# Antibody Fv variants against a Bacillales redoxin domain-containing protein

Target sequence: MKLKETMPEFKGATGWLNRKVRKDDLTNITIVHFWSVSCSLCKELLPKLYTIAKNYEIDLVAVHMPRQPDDEALATVKEAVRQFDIREAVFLDHNKYLTDIYNPRFVPAYYIFDKQQQLRHMQVAGSMRLIENKIQYLLRESK

Starting Fv: VH: QVQLVQSGAEVKKPGASVKVSCKAFGYTFTDSVIHWVRQAPGQGLEWVGWIFPANGITNYAQKFQGRVTMTRDTSISTAYMELSRLRSDDTAVYYCARLNLQLHSLDIWGQGTMVTVSS VL: DIQMTQSPSSVSASVGDRVTIACRASESVYYLLNWYQQRPGKAPQLLIYAASNLQSGVPSRFSGSGSGTDFTLTINSLQPEDFATYYCQQDYSTELTFGGGTKLEIK

Backbone model:
């Protein structure tokens, strides 16, 4: 994806965990974040992401992107959702529909959309400070 | 073409300050982080710090806290690094480099600015 | 501060040789390990990102492997342009650190 592109529709999921969302259900600043069951760094950074989402009224959508064939096992993904304490809607992208649109180079990857659902920030891994700083900037811009 | 272009070489005396500039071309300056990395003659690479041009937030290596200041001017897509109270072991080539947030790596480097500190 | 230890500090090799360079982190950096090539008198250039991914335009004779604390850069069938200094760098912590470098010299 490129900056300022509109958020893609949530089509082509191989399934959903926790709950489903539609693009029209998302009215706040939204972070679409990509993760894999085999990604220990994804698990490490989740508590920091949740702290940010709580502090700033952020909508979250998790996209499960397999990195290897074993990542596609539904039972394994369900167990990882429990172990990682993932509570937001989880889009299972095992056919790579969103993966092909977003084209993350590796996981975890974060895509921040403003309230008009335009892409304003793309980041893989890295400092959660940069994500928080971008959210603060977008909140000031919308005032 | 994406590139970073730095200011020219500088010769300073101990106790002085130096300010190096880094102008960005070919990408949106406020969408990436600028890192500063130095290399003393015949030595390895040493990280100095970074600045996020969108809002001016910085993070400095502990070694440089209190001596380095990083700023930017978004109207001319330029980052600055100022190092004060110079000493002879600050003699180095100073590089700016862009952090590509999609690769999590320093994918574009400036040509370097030689700063010589001598009595 | 995460310390990066590179070995060897220098290596002499001939065109066509296979060379392996090691990088060890003092604590886990997961896969957030980059490799840079620096030719004499030039700025560093990104070679490998996220431990094993080649940057655009990098020849396939270069490869990276490892995760956690132990990482390896391998150059198969050395070419004349490969004689340079190589640096690993971690970007997991808030303070980036580089390895000490490995100078690859022509025998």
């Amino acid at each position: 994806m490129k900056l300022k592109e509109t958020m893609p529709e949530f089509k082509g999921a191989t399934g959903w965990l926790n709950r489903k969302v539609r693009k029209d259900d998302l009215t706040n600043i939204t972070i679409v974040h990509f993760w894999s069951v085999s990604c220990s760094l994804c698990k490490e950074l989740l508590p920091k992401l949740y702290t940010i989402a709580k502090n700033y009224e952020i909508d979250l959508v998790a996209v499960h992107m397999p990195r290897q064939p074993d990542d596609e096992a539904l039972a394994t993904v369900k167990e990882a959702v429990r172990q990682f304490d993932i509570r937001e809607a989880v889009f299972l992208d095992h056919n790579k529909y969103l993966t092909d649109i977003y084209n993350p180079r590796f996981v975890p990857a974060y895509y921040i959309f403003d309230k008009q659902q335009q892409l304003r920030h793309m980041q893989v891994a890295g400092s959660m400070r940069l994500i928080e700083n971008k959210i603060q900037y977008l909140l000031r811009e919308s005032k | 073409q994406v590139q970073l272009v730095q200011s020219g070489a500088e010769v300073k005396k101990p106790g002085a300050s130096v300010k190096v500039s880094c102008k960005a071309f070919g990408y949106t300056f406020t969408d990436s982080v600028i890192h500063w990395v130095r290399q003393a003659p015949g030595q390895g690479l040493e990280w100095v710090g970074w600045i996020f041009p969108a809002n001016g937030i910085t993070n400095y290596a502990q070694k440089f806290q209190g001596r380095v200041t990083m700023t930017r001017d978004t109207s001319i897509s330029t980052a600055y690094m100022e190092l004060s109270r110079l000493r002879s072991d600050d003699t180095a080539v100073y590089y700016c480099a862009r952090l590509n947030l999609q690769l999590h790596s320093l994918d574009i480097w400036g040509q370097g600015t030689m700063v010589t500190v001598s009595s | 501060d995460i310390q990066m230890t590179q070995s060897p500090s220098s290596v002499s090799a001939s065109v066509g040789d296979r060379v392996t360079i090691a990088c060890r982190a003092s604590e886990s950096v997961y896969y957030l390990l980059n490799w840079y090539q620096q030719r004499p008198g030039k700025a560093p250039q990104l070679l490998i990102y996220a431990a094993s991914n080649l940057q655009s335009g990098v020849p396939s004779r270069f490869s990276g492997s490892g995760s956690g604390t132990d990482f390896t850069l391998t150059i198969n069938s050395l070419q004349p342009e490969d004689f340079a200094t190589y640096y690993c760098q971690q970007d997991y912590s808030t303070e980036l650190t580089f390895g000490g470098g490995t100078k690859l010299e022509i025998k």

The site on the target, a redoxin domain-containing protein from Bacillales, centred on a strand and loop spanning R120 to S127. In the starting design, heavy CDR-H3 lay along this segment, CDR-H2 faced the following helix around L130 and N133, and the light chain covered loop residue F106 and a second helix bearing S40, L41 and E44.

Numbering is sequential along each chain. Binder residues are labelled heavy or light, and unlabelled residues belong to the target. All structures and binding changes were computed predictions, with nothing measured experimentally. Each round compared one mutation with the reference, the best design up to that point.

## CDR-H2, CDR-L3 and the helix around target L130

Round 1 changed W to G at heavy position 50, and predicted binding was greatly reduced. The tryptophan, in CDR-H2, had rested against L130. The variant could not be placed reliably on the target, so its contacts were unknown. Removing the whole side chain may have left a cavity or loosened the loop.

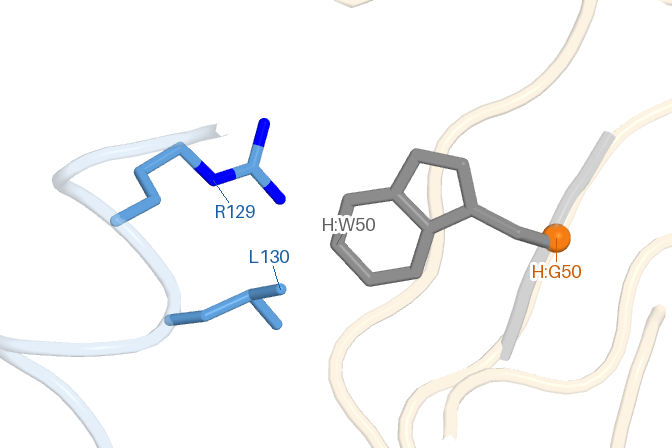
W to G at heavy position 50, overlaid on the reference pose, with the old side chain gray, the new residue orange and target R129 and L130 blue. Here and below, any dashes link polar atoms that lie close in one sampled model; the text counts only contacts that most of the models share.

In round 2, I to Y at heavy position 57 sharply reduced predicted binding. The isoleucine had touched N133, and no dependable complex emerged with tyrosine. The larger ring plausibly lacked room between CDR-H2 and the helix. The starting design remained the reference.

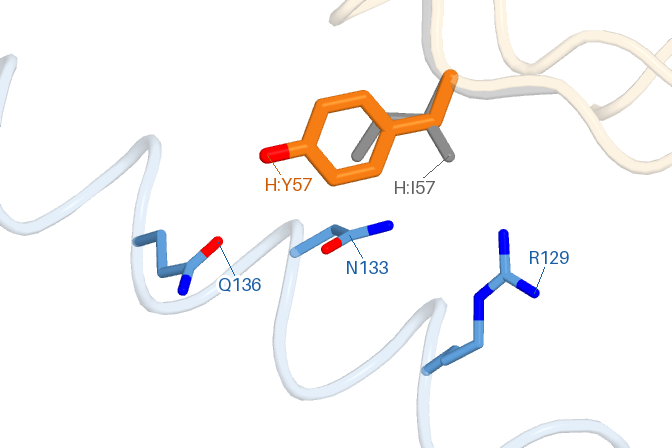
I to Y at heavy position 57, overlaid on the reference pose beside target R129, N133 and Q136.

Round 3 introduced A to E at heavy position 54, which improved predicted binding. Alanine had made no lasting contact, whereas glutamate reached from CDR-H2 to K134 and Y137 and formed a salt bridge with the lysine. This charge pairing probably contributed, although light Y92 also gained a hydrogen bond to E44. The variant became the reference.

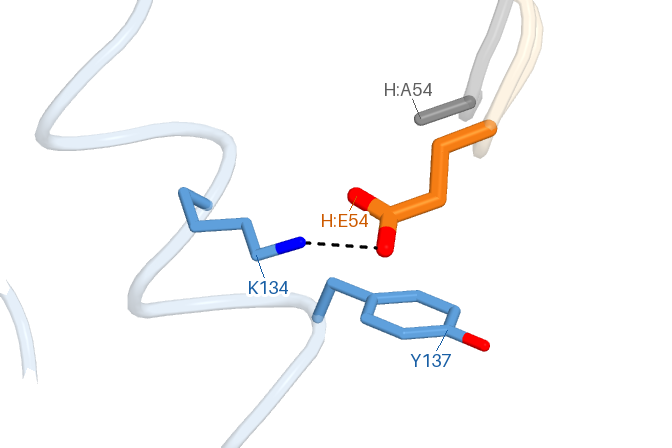
A to E at heavy position 54, with target K134 and Y137.

With T to E at light position 94 in round 4, predicted binding was improved. The CDR-L3 threonine had no steady partner, but glutamate hydrogen-bonded to S127 and lay against both S127 and R129. Its greater reach, and its negative charge beside an arginine, likely suited the start of the helix. The mutation was carried forward.

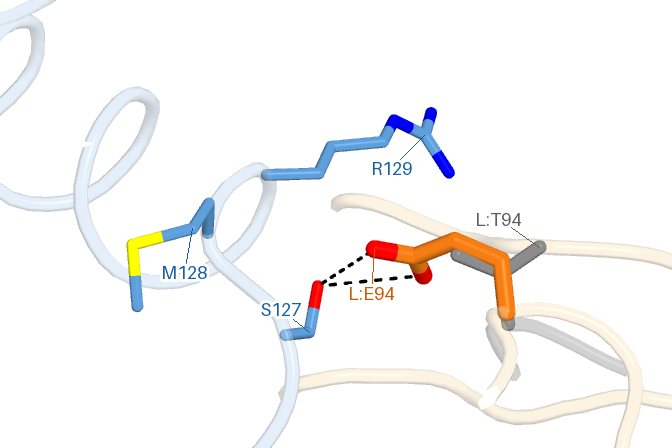
T to E at light position 94, with target S127, M128 and R129.

## The central strand and its flanks

Round 5 tested A to I at light position 50 and left predicted binding essentially unchanged. Either residue in this CDR-L2 position met F106, but with isoleucine, light Y31 lost its contact with that ring. The added bulk may simply have displaced a neighbour, and alanine was retained.

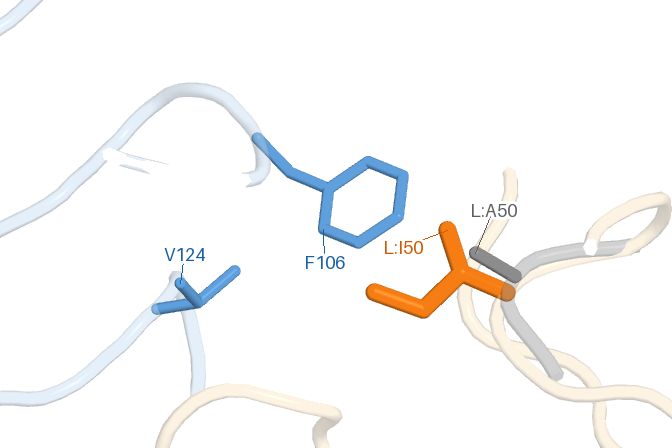
A to I at light position 50, with target F106 and V124.

After Q to Y at heavy position 102 in round 6, predicted binding was about the same. Glutamine and tyrosine both leaned on M122 from CDR-H3, and the aromatic ring found no additional partner. The reference kept glutamine.

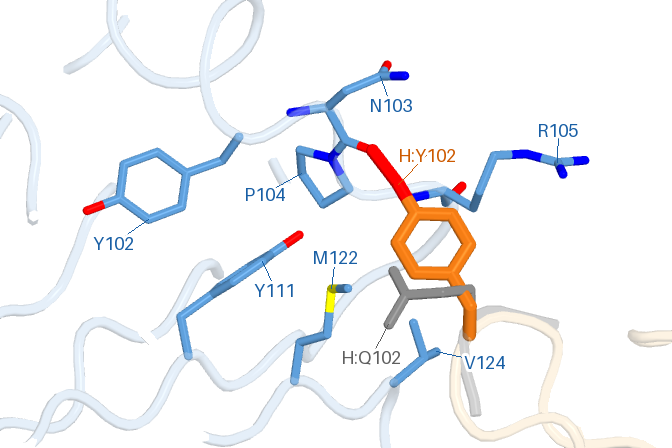
Q to Y at heavy position 102, with target residues including R105, Y111, M122 and V124.

Round 7 changed F to D at heavy position 52, improving predicted binding. Aspartate preserved the phenylalanine's contact with L130 and added a second CDR-H2 salt bridge to K134. Elsewhere, light E94 gained hydrogen bonds to the backbone of M128 and R129, while heavy E54 lost its packing against K134 and heavy N55 its hydrogen bond to N133. The new polar interactions apparently outweighed these losses, and the variant became the reference.

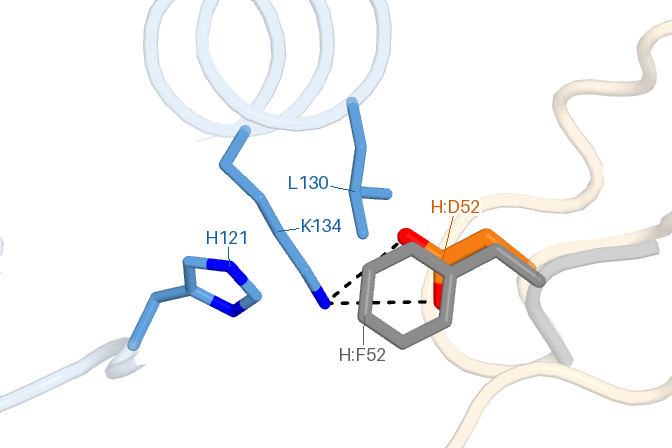
F to D at heavy position 52, with target H121, L130 and K134.

In round 8, L to D at heavy position 99 made little difference to predicted binding. Neither side chain engaged the target consistently, so the new CDR-H3 charge had no partner there. Heavy L101 gained contact with L130 and heavy L103 with R105, while light Y92 stopped packing against E44. The mutation was not adopted.

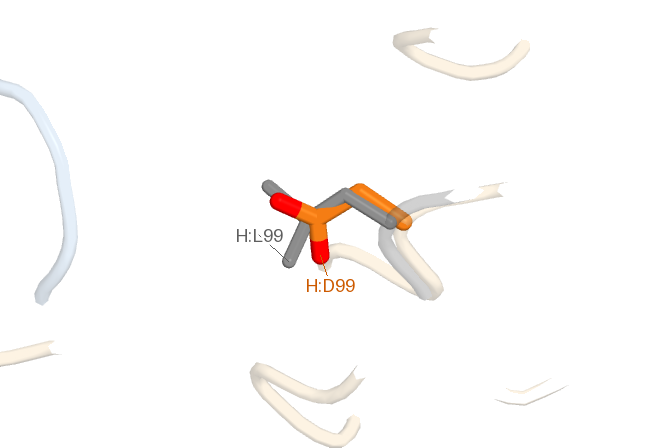
L to D at heavy position 99, with no target residue near enough to draw.

## Contacts with the two helices

Round 9 introduced Y to V at light position 30, and predicted binding was reduced. The CDR-L1 tyrosine had spanned S40, L41 and E44 and hydrogen-bonded to E44, whereas valine reached only L41. Light N53 also lost its packing with F106, and light Y92 with E44. New CDR-H3 contacts with R105, H121 and V124 seemingly could not offset the poorer coverage of this helix, and tyrosine stayed.

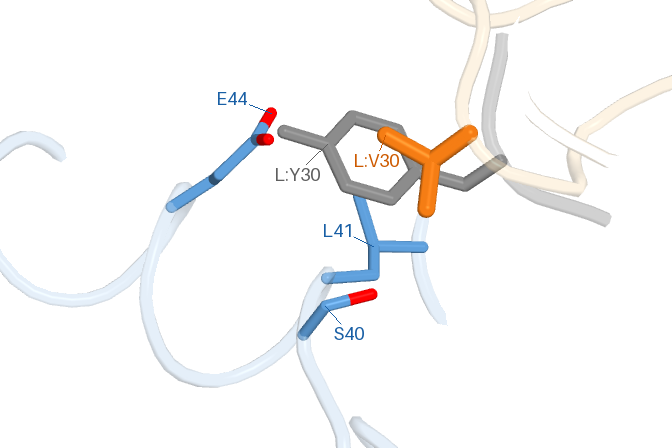
Y to V at light position 30, with target S40, L41 and E44.

For W to M at heavy position 50 in round 10, predicted binding was roughly unchanged. Methionine gave up the L130 contact and made no other. Light Y30 and light Y92 lost their hydrogen bonds to E44, and the latter its packing there too. These losses did not explain the neutral result. Given the glycine outcome, bulk here may have mattered chiefly for supporting the binder's own structure, though the reference had changed since round 1. Tryptophan was kept.

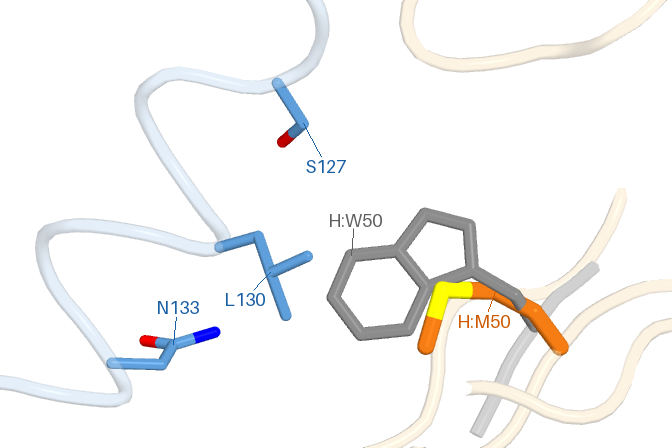
W to M at heavy position 50, with target S127, L130 and N133.

Round 11 tested I to A at heavy position 57, and predicted binding was improved. Alanine touched N133 just as isoleucine had, so the contacts offered no explanation. Together with the tyrosine result, this suggested a tight space in which a small residue let CDR-H2 settle against the helix. Alanine entered the reference.

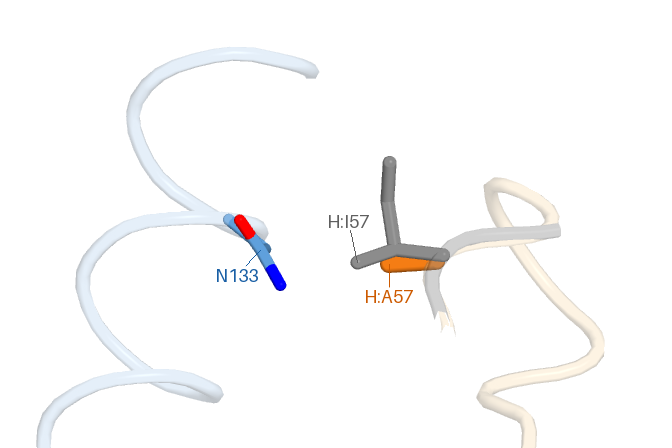
I to A at heavy position 57, with target N133.

In round 12, Y to W at light position 92 reduced predicted binding. The CDR-L3 tryptophan still lay against L41 and E44 and also reached L45, but lacked the tyrosine's hydrogen bond to E44. The backbone bond from heavy T58 to R129 and the contact of heavy H104 with A125 also disappeared. The larger ring may have shifted the Fv on the target, and it was not retained.

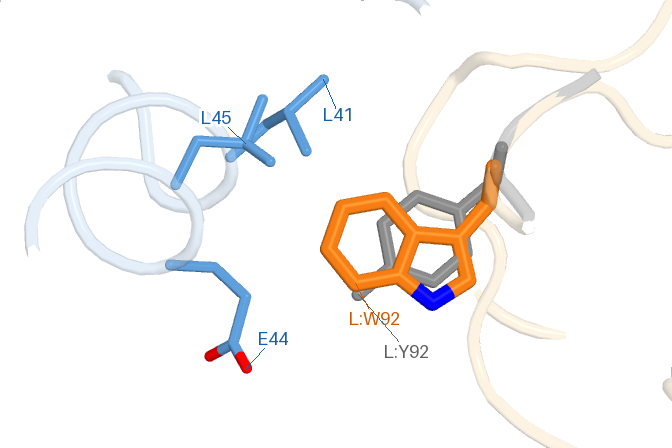
Y to W at light position 92, with target L41, E44 and L45.

## CDR-L1 and the edge of CDR-H2

Round 13 changed Y to W at light position 31, with predicted binding largely unaffected. Both rings contacted L41 and F106. Tryptophan exchanged the tyrosine's packing with V107, and its hydrogen bond to that residue's backbone, for contacts with V124 and A125. The trade appeared even, and the reference stood.

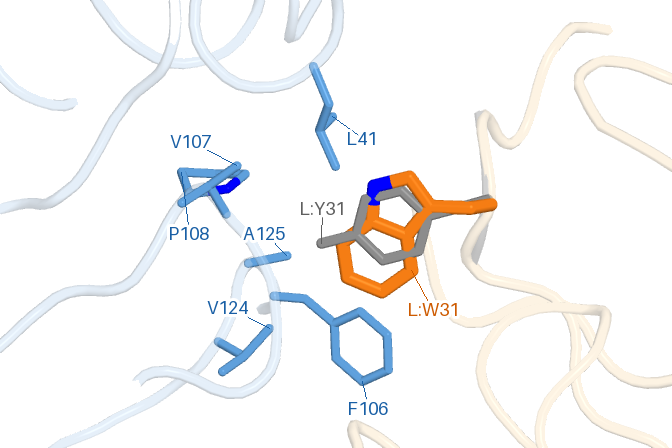
Y to W at light position 31, with target residues including L41, F106, V107, V124 and A125.

Following T to A at heavy position 58 in round 14, predicted binding stayed level. The backbone hydrogen bond to R129 was lost and alanine made no steady contact, suggesting that this bond alone contributed little. Threonine remained.

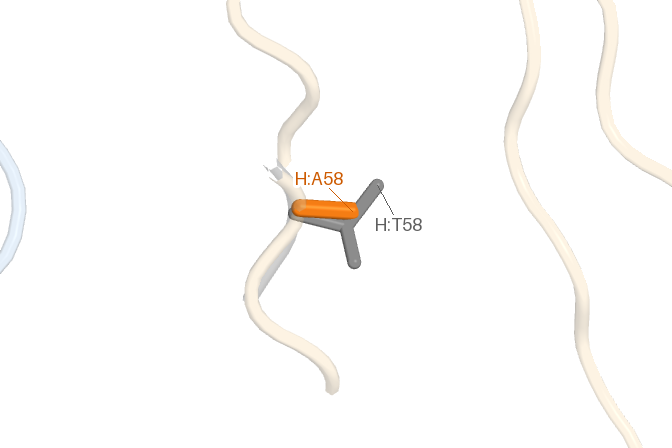
T to A at heavy position 58, with no target residue near enough to draw.

Round 15 introduced Y to F at light position 30, leaving predicted binding effectively unchanged. Phenylalanine covered S40, L41 and E44 without the hydrogen bond to E44. Set beside the valine result, this implied that the ring mattered more than its hydroxyl. The mutation was not carried forward.

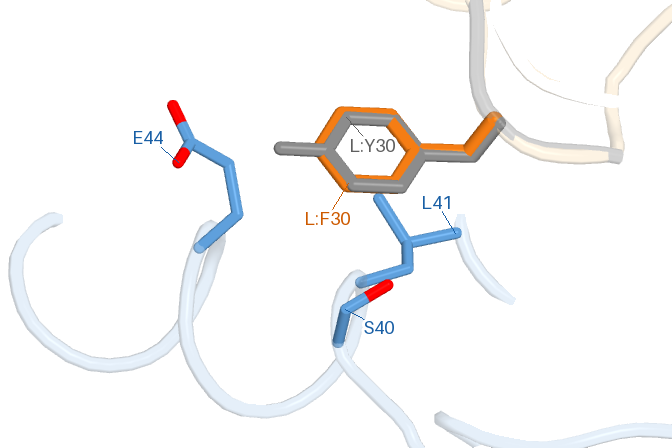
Y to F at light position 30, with target S40, L41 and E44.

## The whole interface

The best design was the reference from round 11. It combined F to D at heavy position 52, A to E at heavy position 54, I to A at heavy position 57 and T to E at light position 94. Its interface was modelled with confidence, and its predicted binding was greatly improved over the start.

Final Fv: VH: QVQLVQSGAEVKKPGASVKVSCKAFGYTFTDSVIHWVRQAPGQGLEWVGWIDPENGATNYAQKFQGRVTMTRDTSISTAYMELSRLRSDDTAVYYCARLNLQLHSLDIWGQGTMVTVSS VL: DIQMTQSPSSVSASVGDRVTIACRASESVYYLLNWYQQRPGKAPQLLIYAASNLQSGVPSRFSGSGSGTDFTLTINSLQPEDFATYYCQQDYSEELTFGGGTKLEIK

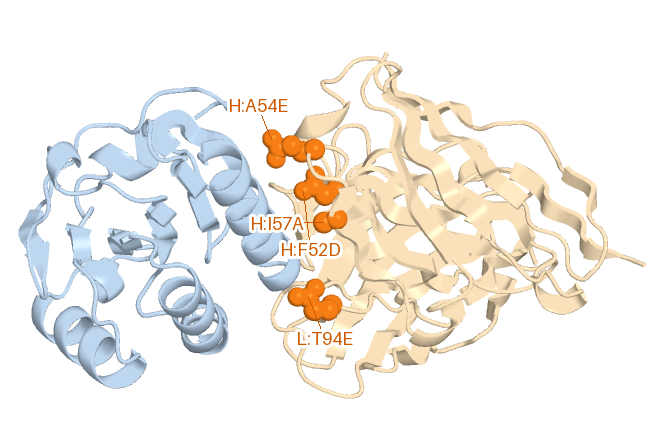
The final complex, with the target pale blue, the binder pale orange and side chains that differ from the start as orange spheres.

The predictions favored acidic residues around the target's basic helix: heavy D52 and heavy E54 paired with K134, and light E94 bonded to S127 and the backbone of M128 and R129. Nearby, they favored a small residue at heavy position 57 and a bulky hydrophobic one at heavy position 50. Around L41, they supported an aromatic ring at light position 30 and tyrosine over tryptophan at light position 92, while accepting either at light position 31. At the centre, heavy L101 and heavy H104 hydrogen-bonded to the backbone of V124 and G126, respectively, although neither was varied.

The substitutions to avoid, by these predictions, were glycine at heavy position 50, tyrosine at heavy position 57, valine at light position 30 and tryptophan at light position 92. Extra bulk at light position 50 or heavy position 102 brought no predicted benefit.